# Shaping a minibinder against a HigB family toxin

The target is a HigB family toxin from a type II toxin-antitoxin system of a Poribacteria bacterium; the sequence used here may be a single domain of it. The binding site spans several strands and the helices and loop beside them, and it mixes hydrophobic side chains with charges of both signs.

Target sequence: MRIDRENELAKFAERHPNTRASLNHWAQLMREGSFKSIIELREAFGRVAPVKVRPKRFNRDSITLTVFNISGNDARLIAVVHYAKQVVIIDQVLTHDEYDTGNWRK

The binder is an 84-residue minibinder with three helices.

Starting sequence: SEAEIKKYKKELEKLMKKLEKLMKKIKDAGGKITEAQYKELKSLYADYSKLKDKFEADPKEKETVRGVNRNRTLIYVGIVLYEN

Backbone model:
Amino acid sequence: MRIDRENELAKFAERHPNTRASLNHWAQLMREGSFKSIIELREAFGRVAPVKVRPKRFNRDSITLTVFNISGNDARLIAVVHYAKQVVIIDQVLTHDEYDTGNWRK
Amino acid sequence: SEAEIKKYKKELEKLMKKLEKLMKKIKDAGGKITEAQYKELKSLYADYSKLKDKFEADPKEKETVRGVNRNRTLIYVGIVLYEN
């Protein structure tokens, strides 16, 4: 699959060097794979969760974010996955503590 | 400075209104994106990215940066849908 905004992974890894190897591995698997569903993503990446969020002020339709666990619980990678177009767009990468605030859903 | 942040927040509000109008038109057309709307999306992405850089310079604006980044993600999805 194509990865857009992949530089967000490098930025996070600069702040959190212990996650670099896992983020690089995630990116390699994602580039080399062709995943057709959340089930296939879970088979390759383990803990992967779809989360619906509703954008304020733009429309009333929800958007599904896909959350990947990185380095166990050291980081959470949040992306939009477009299965039909085979594109993954990085939304953000968060520490465990940042993720637990819930602010990324707003 | 505080004066600069106020100016950038006013610019952000203008961009948010433009994006809201554009996304409503796309939704009303059943998700179909025209070439003119695609060019608008690219322009909005660039403008949001410039504002992101301005707010990132101020540690007090972390929540603003998060909101700007989410809107950049939404715009980028529209760009991807048109290009692919």

All structures and binding outcomes below come from computation, and none has been measured. Each variant is made from the best design so far, called the parent sequence, and is compared with it. Swaps are always in the binder, and target residues are identified as such.

## R70→N + L74→M

Both positions lie in helix 3. R70 forms a salt bridge with target D91 and a hydrogen bond to the backbone of target W104, while L74 rests against target P55, F58 and I63.

With these swaps, predicted binding weakens, and the parent sequence stays. The variant cannot be placed reliably on the target, so its contacts are unknown. The shorter side chain at 70, the more flexible one at 74, or both could be responsible.

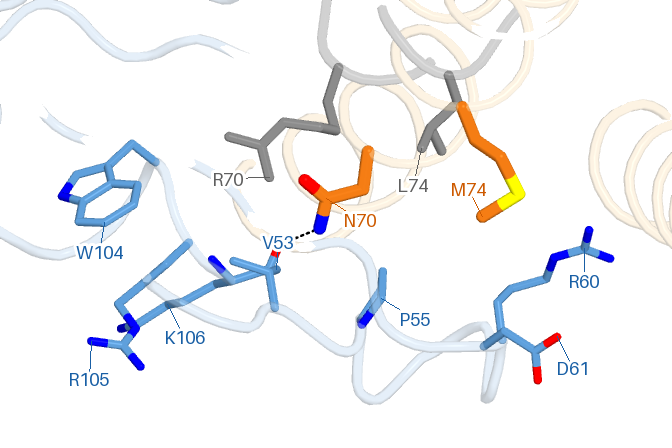
R70→N + L74→M, with old side chains in gray, new ones in orange, and target residues, including P55, D61 and W104, in blue. Here and below, any dashes link polar atoms that lie close in one sampled model; the text counts only contacts that most of the models share.

## E20→K + R70→L

E20, in helix 1, lies against R57 and F58 of the target loop. R70 links helix 3 to target D91 and W104.

Per the model, this pair probably leaves recognition of the target intact, and it is not carried forward. K20 only grazes target F58, and L70 trades arginine's polar bonds for contact with target P55. Binder L74 loses that proline, while binder L81 gains target K85. The salt bridge at 70 thus appears dispensable here, perhaps because hydrophobic contact compensates.

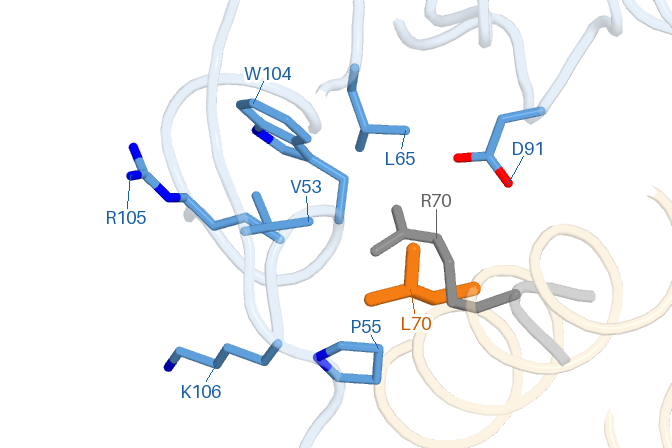
R70→L beside target P55, L65, D91 and W104.

## M16→E

M16, in helix 1, leans on target R57.

Should M16→E be adopted, the target is expected to be held about equally tightly, so the parent sequence is unchanged. Glutamate keeps the contact and adds a salt bridge to the same arginine. The cost of taking water away from both charges may cancel their attraction.

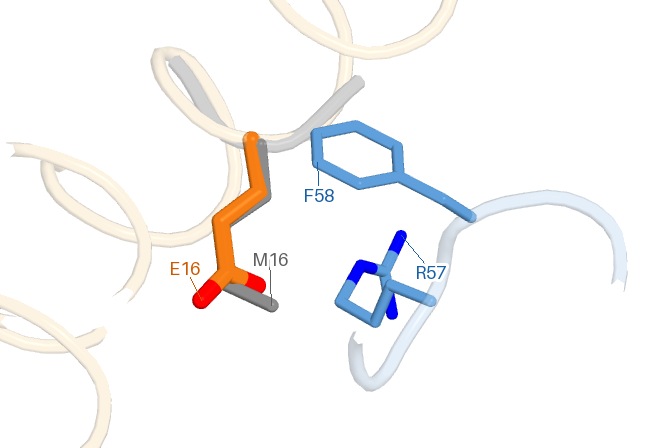
M16→E beside target R57 and F58.

## R70→E

This swap reverses the charge of the helix 3 arginine that pairs with target D91 and bonds to the backbone of target W104.

With R70→E, computed binding weakens sharply, and the swap is discarded. No dependable bound structure emerges, but repulsion from target D91 is a likely cause. Since leucine is tolerated here alongside E20→K, introducing a negative charge seems more costly than removing the positive one.

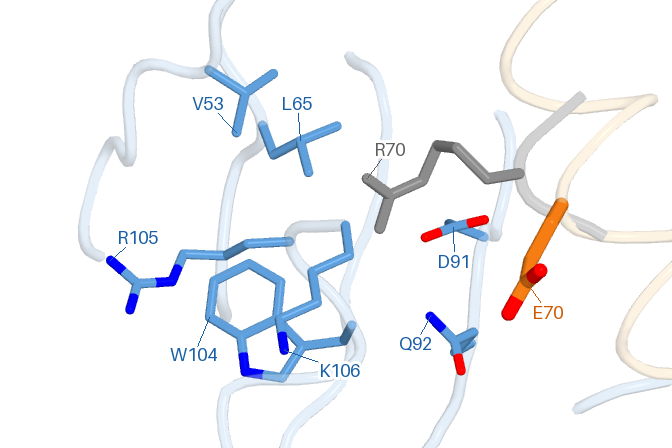
R70→E among target L65, D91, Q92 and W104.

## K17→Q + K27→T

Two lysines of helix 1 become neutral. K17 has no lasting contact with the target, whereas K27 forms a salt bridge with target D61.

Per the model, the pair probably impairs recognition of the target, and neither swap is kept. The modelled complex is too uncertain to show new contacts, so the cause cannot be assigned to either swap.

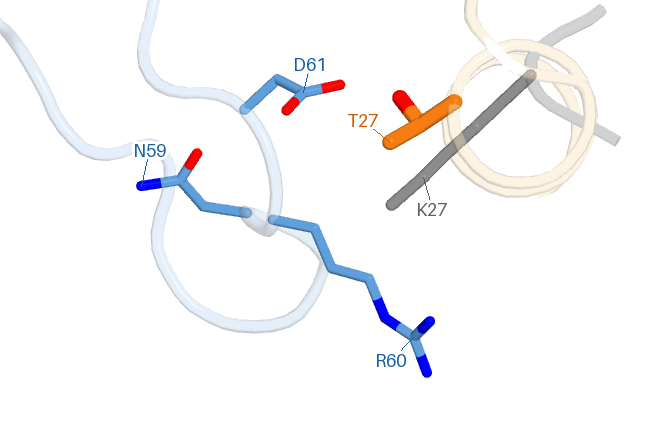
K27→T near target N59, R60 and D61.

## T73→V + L81→M

In helix 3, T73 hydrogen-bonds to target R5 and D91, and L81 sits against target H82.

Should both swaps be adopted, the predicted hold on the target will be about the same, and the parent sequence remains. V73 touches target R5 but lacks a hydroxyl for hydrogen bonding, and M81 merely brushes target H82 and K85. Binder L74 and V80 also lose some packing. New links from binder E20 to target R60 and from binder R66 to target Q92 may offset these losses.

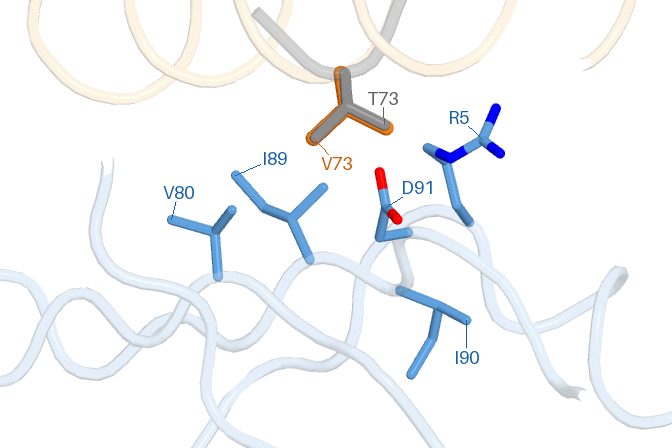
T73→V among target R5, V80, I89 and D91.

## K27→H + N71→L

K27, in helix 1, pairs with target D61. N71, in helix 3, places a polar amide against the ring of target F58.

With these swaps, predicted binding improves, and the variant becomes the parent sequence. H27 lies against target R60, and L71 keeps the contact with target F58. Binder E20, M23 and E63 gain interactions with target R57, D61 and N103, respectively, although binder L74 and V77 lose some packing.

Leucine plausibly suits an aromatic neighbor better than asparagine does, but neither swap is tested alone. The salt bridge at 27 is evidently not required in this setting.

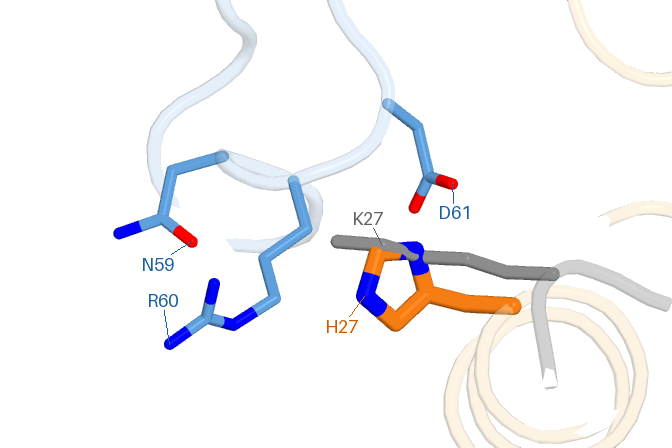
K27→H near target N59, R60 and D61.

## E63→K + L81→M

These positions lie toward opposite ends of helix 3. E63 touches and hydrogen-bonds to target N103, and L81 contacts target H82.

Per the model, this combination probably impairs recognition, and it is dropped. K63 finds no stable partner, and M81 only skims target H82 and K85. Binder R66 also loses its packing against target N103, as does binder M23 against target D61. Because L81→M is tolerated alongside T73→V, suspicion falls on E63→K, though the comparison is indirect.

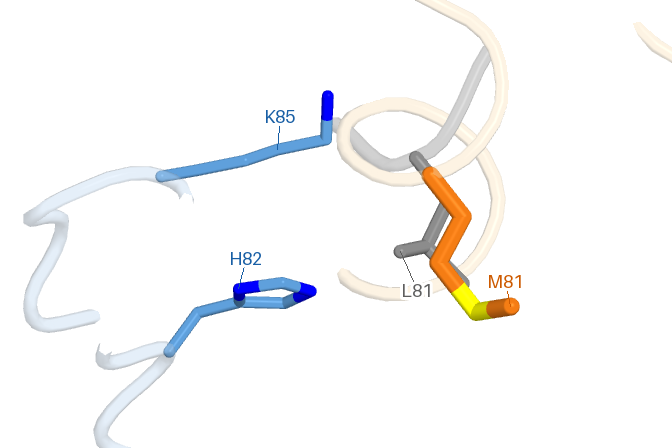
L81→M beside target H82 and K85.

## Y76→K

Y76, in helix 3, hydrogen-bonds to target D4 and lies across target D4, R5 and I89.

Should Y76→K be adopted, the target is predicted to be held more tightly, so the swap enters the parent sequence. Lysine touches the same residues and forms a salt bridge with target D4, although binder M23 loses contact with target D61. Lysine's hydrocarbon stem probably stands in for the ring while its charged tip complements the aspartate.

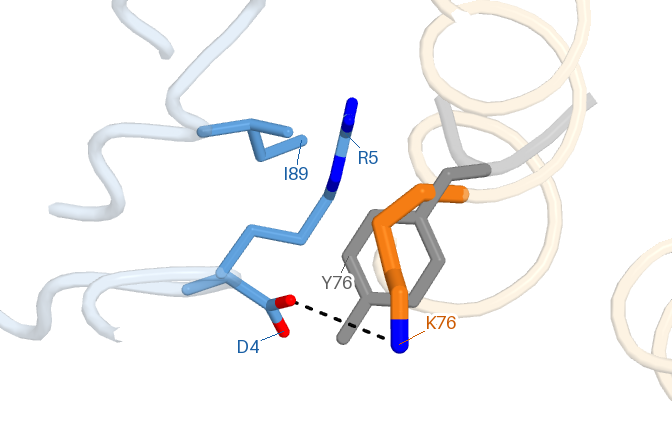
Y76→K against target D4, R5 and I89.

## E13→D + R66→Y

E13, in helix 1, forms a salt bridge with target R57. In the current parent sequence, R66 of helix 3 makes only glancing contact with target Q92 and L94.

With this pair, modelled binding weakens, and neither swap is retained. D13 preserves the salt bridge, Y66 settles against target L94, N103 and W104, and binder K62 gains contact with target E98. These contacts do not explain the decline; a fuller interface need not be a better one.

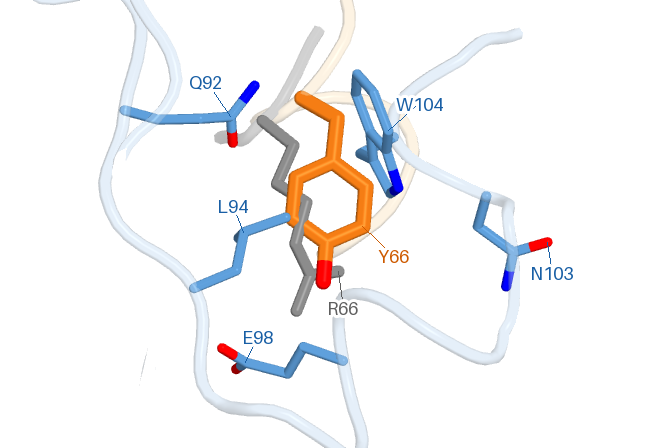
R66→Y among target Q92, L94, N103 and W104.

## L81→K

L81, near the end of helix 3, rests on target H82.

Per the model, L81→K probably leaves recognition intact, and the parent sequence keeps its leucine. K81 just reaches target K85, and binder N69 loses a hydrogen bond to the backbone of target D91. Packing against target H82 therefore seems to contribute little.

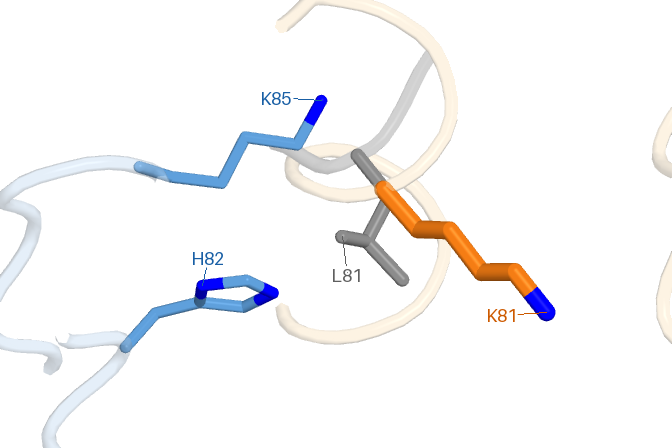
L81→K beside target H82 and K85.

## R72→L

R72, in helix 3, sits close to another positive side chain, target R5.

Should R72→L be adopted, the target is expected to be held more tightly, and this variant becomes the parent sequence. L72 now lies against target R5, as does binder Y45 from helix 2. Replacing repulsion with nonpolar contact along the arginine's stem is the likely benefit.

The gain comes despite binder N69 and V77 losing contacts, and despite binder K52 and E56 approaching like charges at target R5 and E8, respectively.

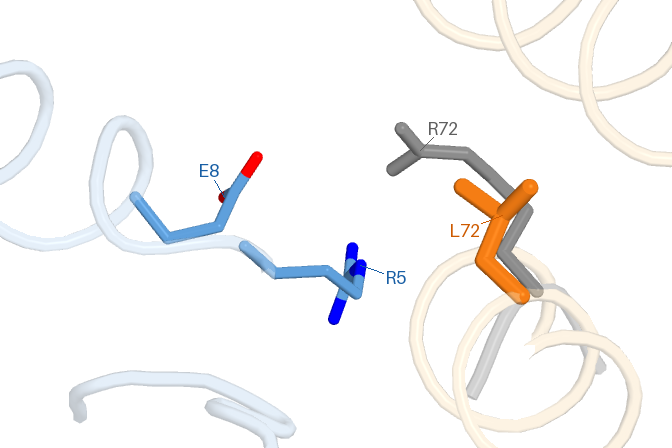
R72→L near target R5 and E8.

## T73→H + K76→R

Both swaps enlarge side chains of helix 3. T73 hydrogen-bonds to target R5 and D91 and touches target V80. K76 pairs with target D4 and lies along target R5 and I89.

With these swaps, predicted binding weakens greatly, and the parent sequence stands. H73 contacts target V80, I89 and D91 and bonds to the backbone of target I90, but threonine's hydrogen bonds are gone. R76 keeps the salt bridge and loses target I89. Farther away, the links from binder E56 to target K11 and from binder R66 to the target N103 backbone break.

Valine at 73 gives up the same hydrogen bonds in a tolerated variant, so crowding is a more plausible cause than their loss alone. Either swap could contribute.

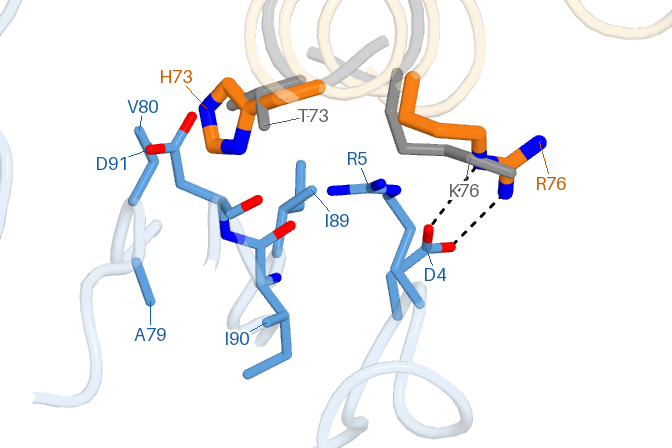
T73→H + K76→R among target D4, R5, V80, I89, I90 and D91.

## R66→S + V77→L

In helix 3, R66 now lies against target N103 and W104 and bonds to the backbone of the former. V77 scarcely reaches target V80 and I89.

Per the model, the pair probably enhances recognition of the target, and both swaps join the parent sequence. S66 hydrogen-bonds to target Q92, and L77 makes fuller contact with target I89. Leucine may close a hydrophobic gap while serine supplies a compact polar contact, but their contributions cannot be separated.

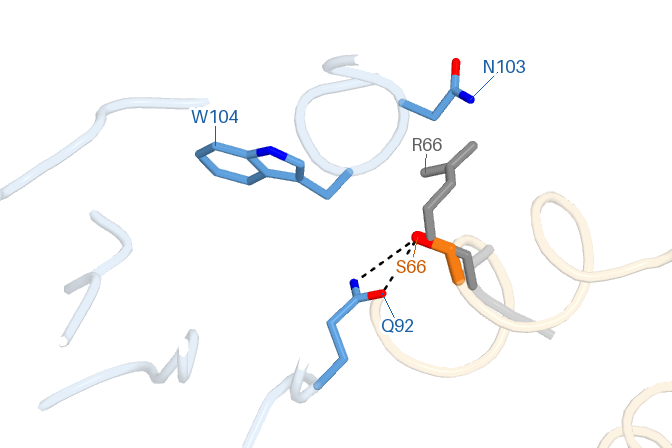
R66→S near target Q92, N103 and W104.

## M23→N + E56→Y

M23, in helix 1, touches target F58. E56, in helix 2, forms a salt bridge with target K11 but also lies near the negative charge of target E8.

Should these swaps be adopted, the computed hold on the target will be much the same, so they are set aside. N23 contacts target R60 instead, while Y56 rests against target R15 and bonds to it through the binder backbone. At 56, losing an attraction and a repulsion together may amount to an even trade.

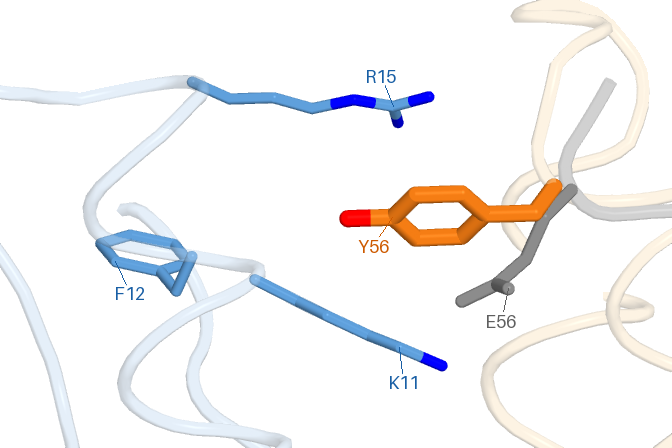
E56→Y beside target K11, F12 and R15.

## K24→D + E63→I

K24, in helix 1, has no consistent target partner. E63, in helix 3, contacts target N103 and hydrogen-bonds to it.

With this pair, predicted binding holds steady, and the parent sequence is retained. D24 forms a salt bridge with target R60, and I63 stays against target N103 without the hydrogen bond. Binder H27 and L74 gain contact with target R60 and F58, respectively. Compared with the lysine variant, this suggests that contact at 63 matters more than the hydrogen bond, although D24 could be masking a loss.

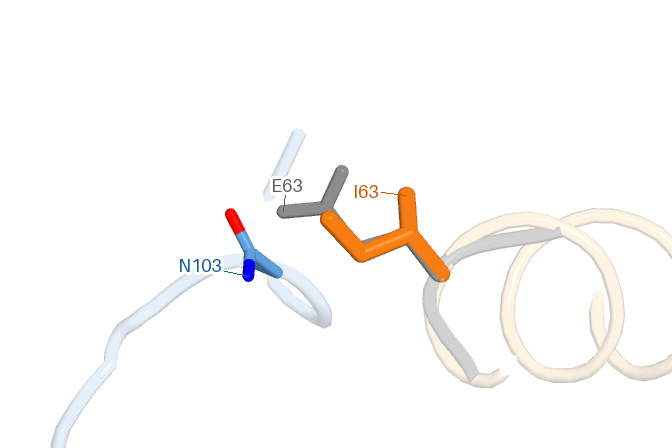
E63→I beside target N103.

## The final design

The best design overall carries K27→H + R66→S + N71→L + R72→L + Y76→K + V77→L. It is predicted to bind far better than the starting design, and its interface is modelled with confidence.

Final sequence: SEAEIKKYKKELEKLMKKLEKLMKKIHDAGGKITEAQYKELKSLYADYSKLKDKFEADPKEKETVSGVNRLLTLIKLGIVLYEN

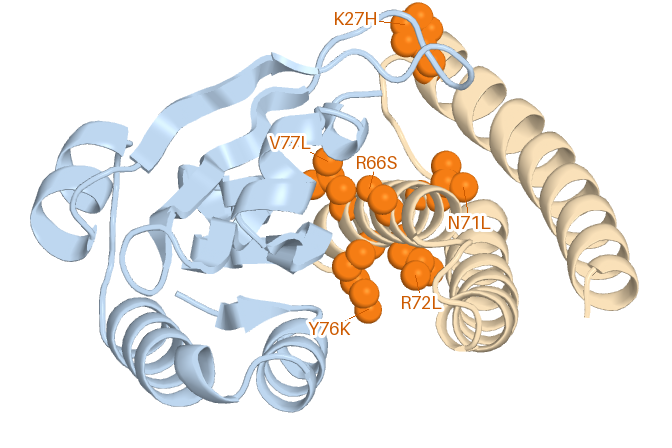
The whole final complex, with the target in pale blue, the binder in pale orange, and side chains that differ from the start as orange spheres.

## What this target wants from a binder

The predictions favor an interface carried mainly by helix 3. Along it, they favor leucine at 72 against target R5 and lysine at 76 reaching target D4, each supported by a single swap. Leucines at 71 and 77, facing target F58 and I89, and serine at 66, facing target Q92, are favored as members of pairs, as is histidine at 27 in helix 1. That helix covers target R57 and F58 with acidic E13 and E20 and nonpolar M16, L19 and M23.

The best model retains R70 and T73 beside target D91, although leucine and valine, respectively, are tolerated in paired swaps. Position 81 appears permissive, and an added salt bridge at 16 brings no evident gain.

The predictions most strongly disfavor glutamate at 70 and the combination of bulkier side chains at 73 and 76. They also argue against arginine at 72 and, less certainly, lysine at 63. Overall, they favor side chains that reach the target's nonpolar surfaces without crowding them, with charges that complement the region around target D4, R5 and D91.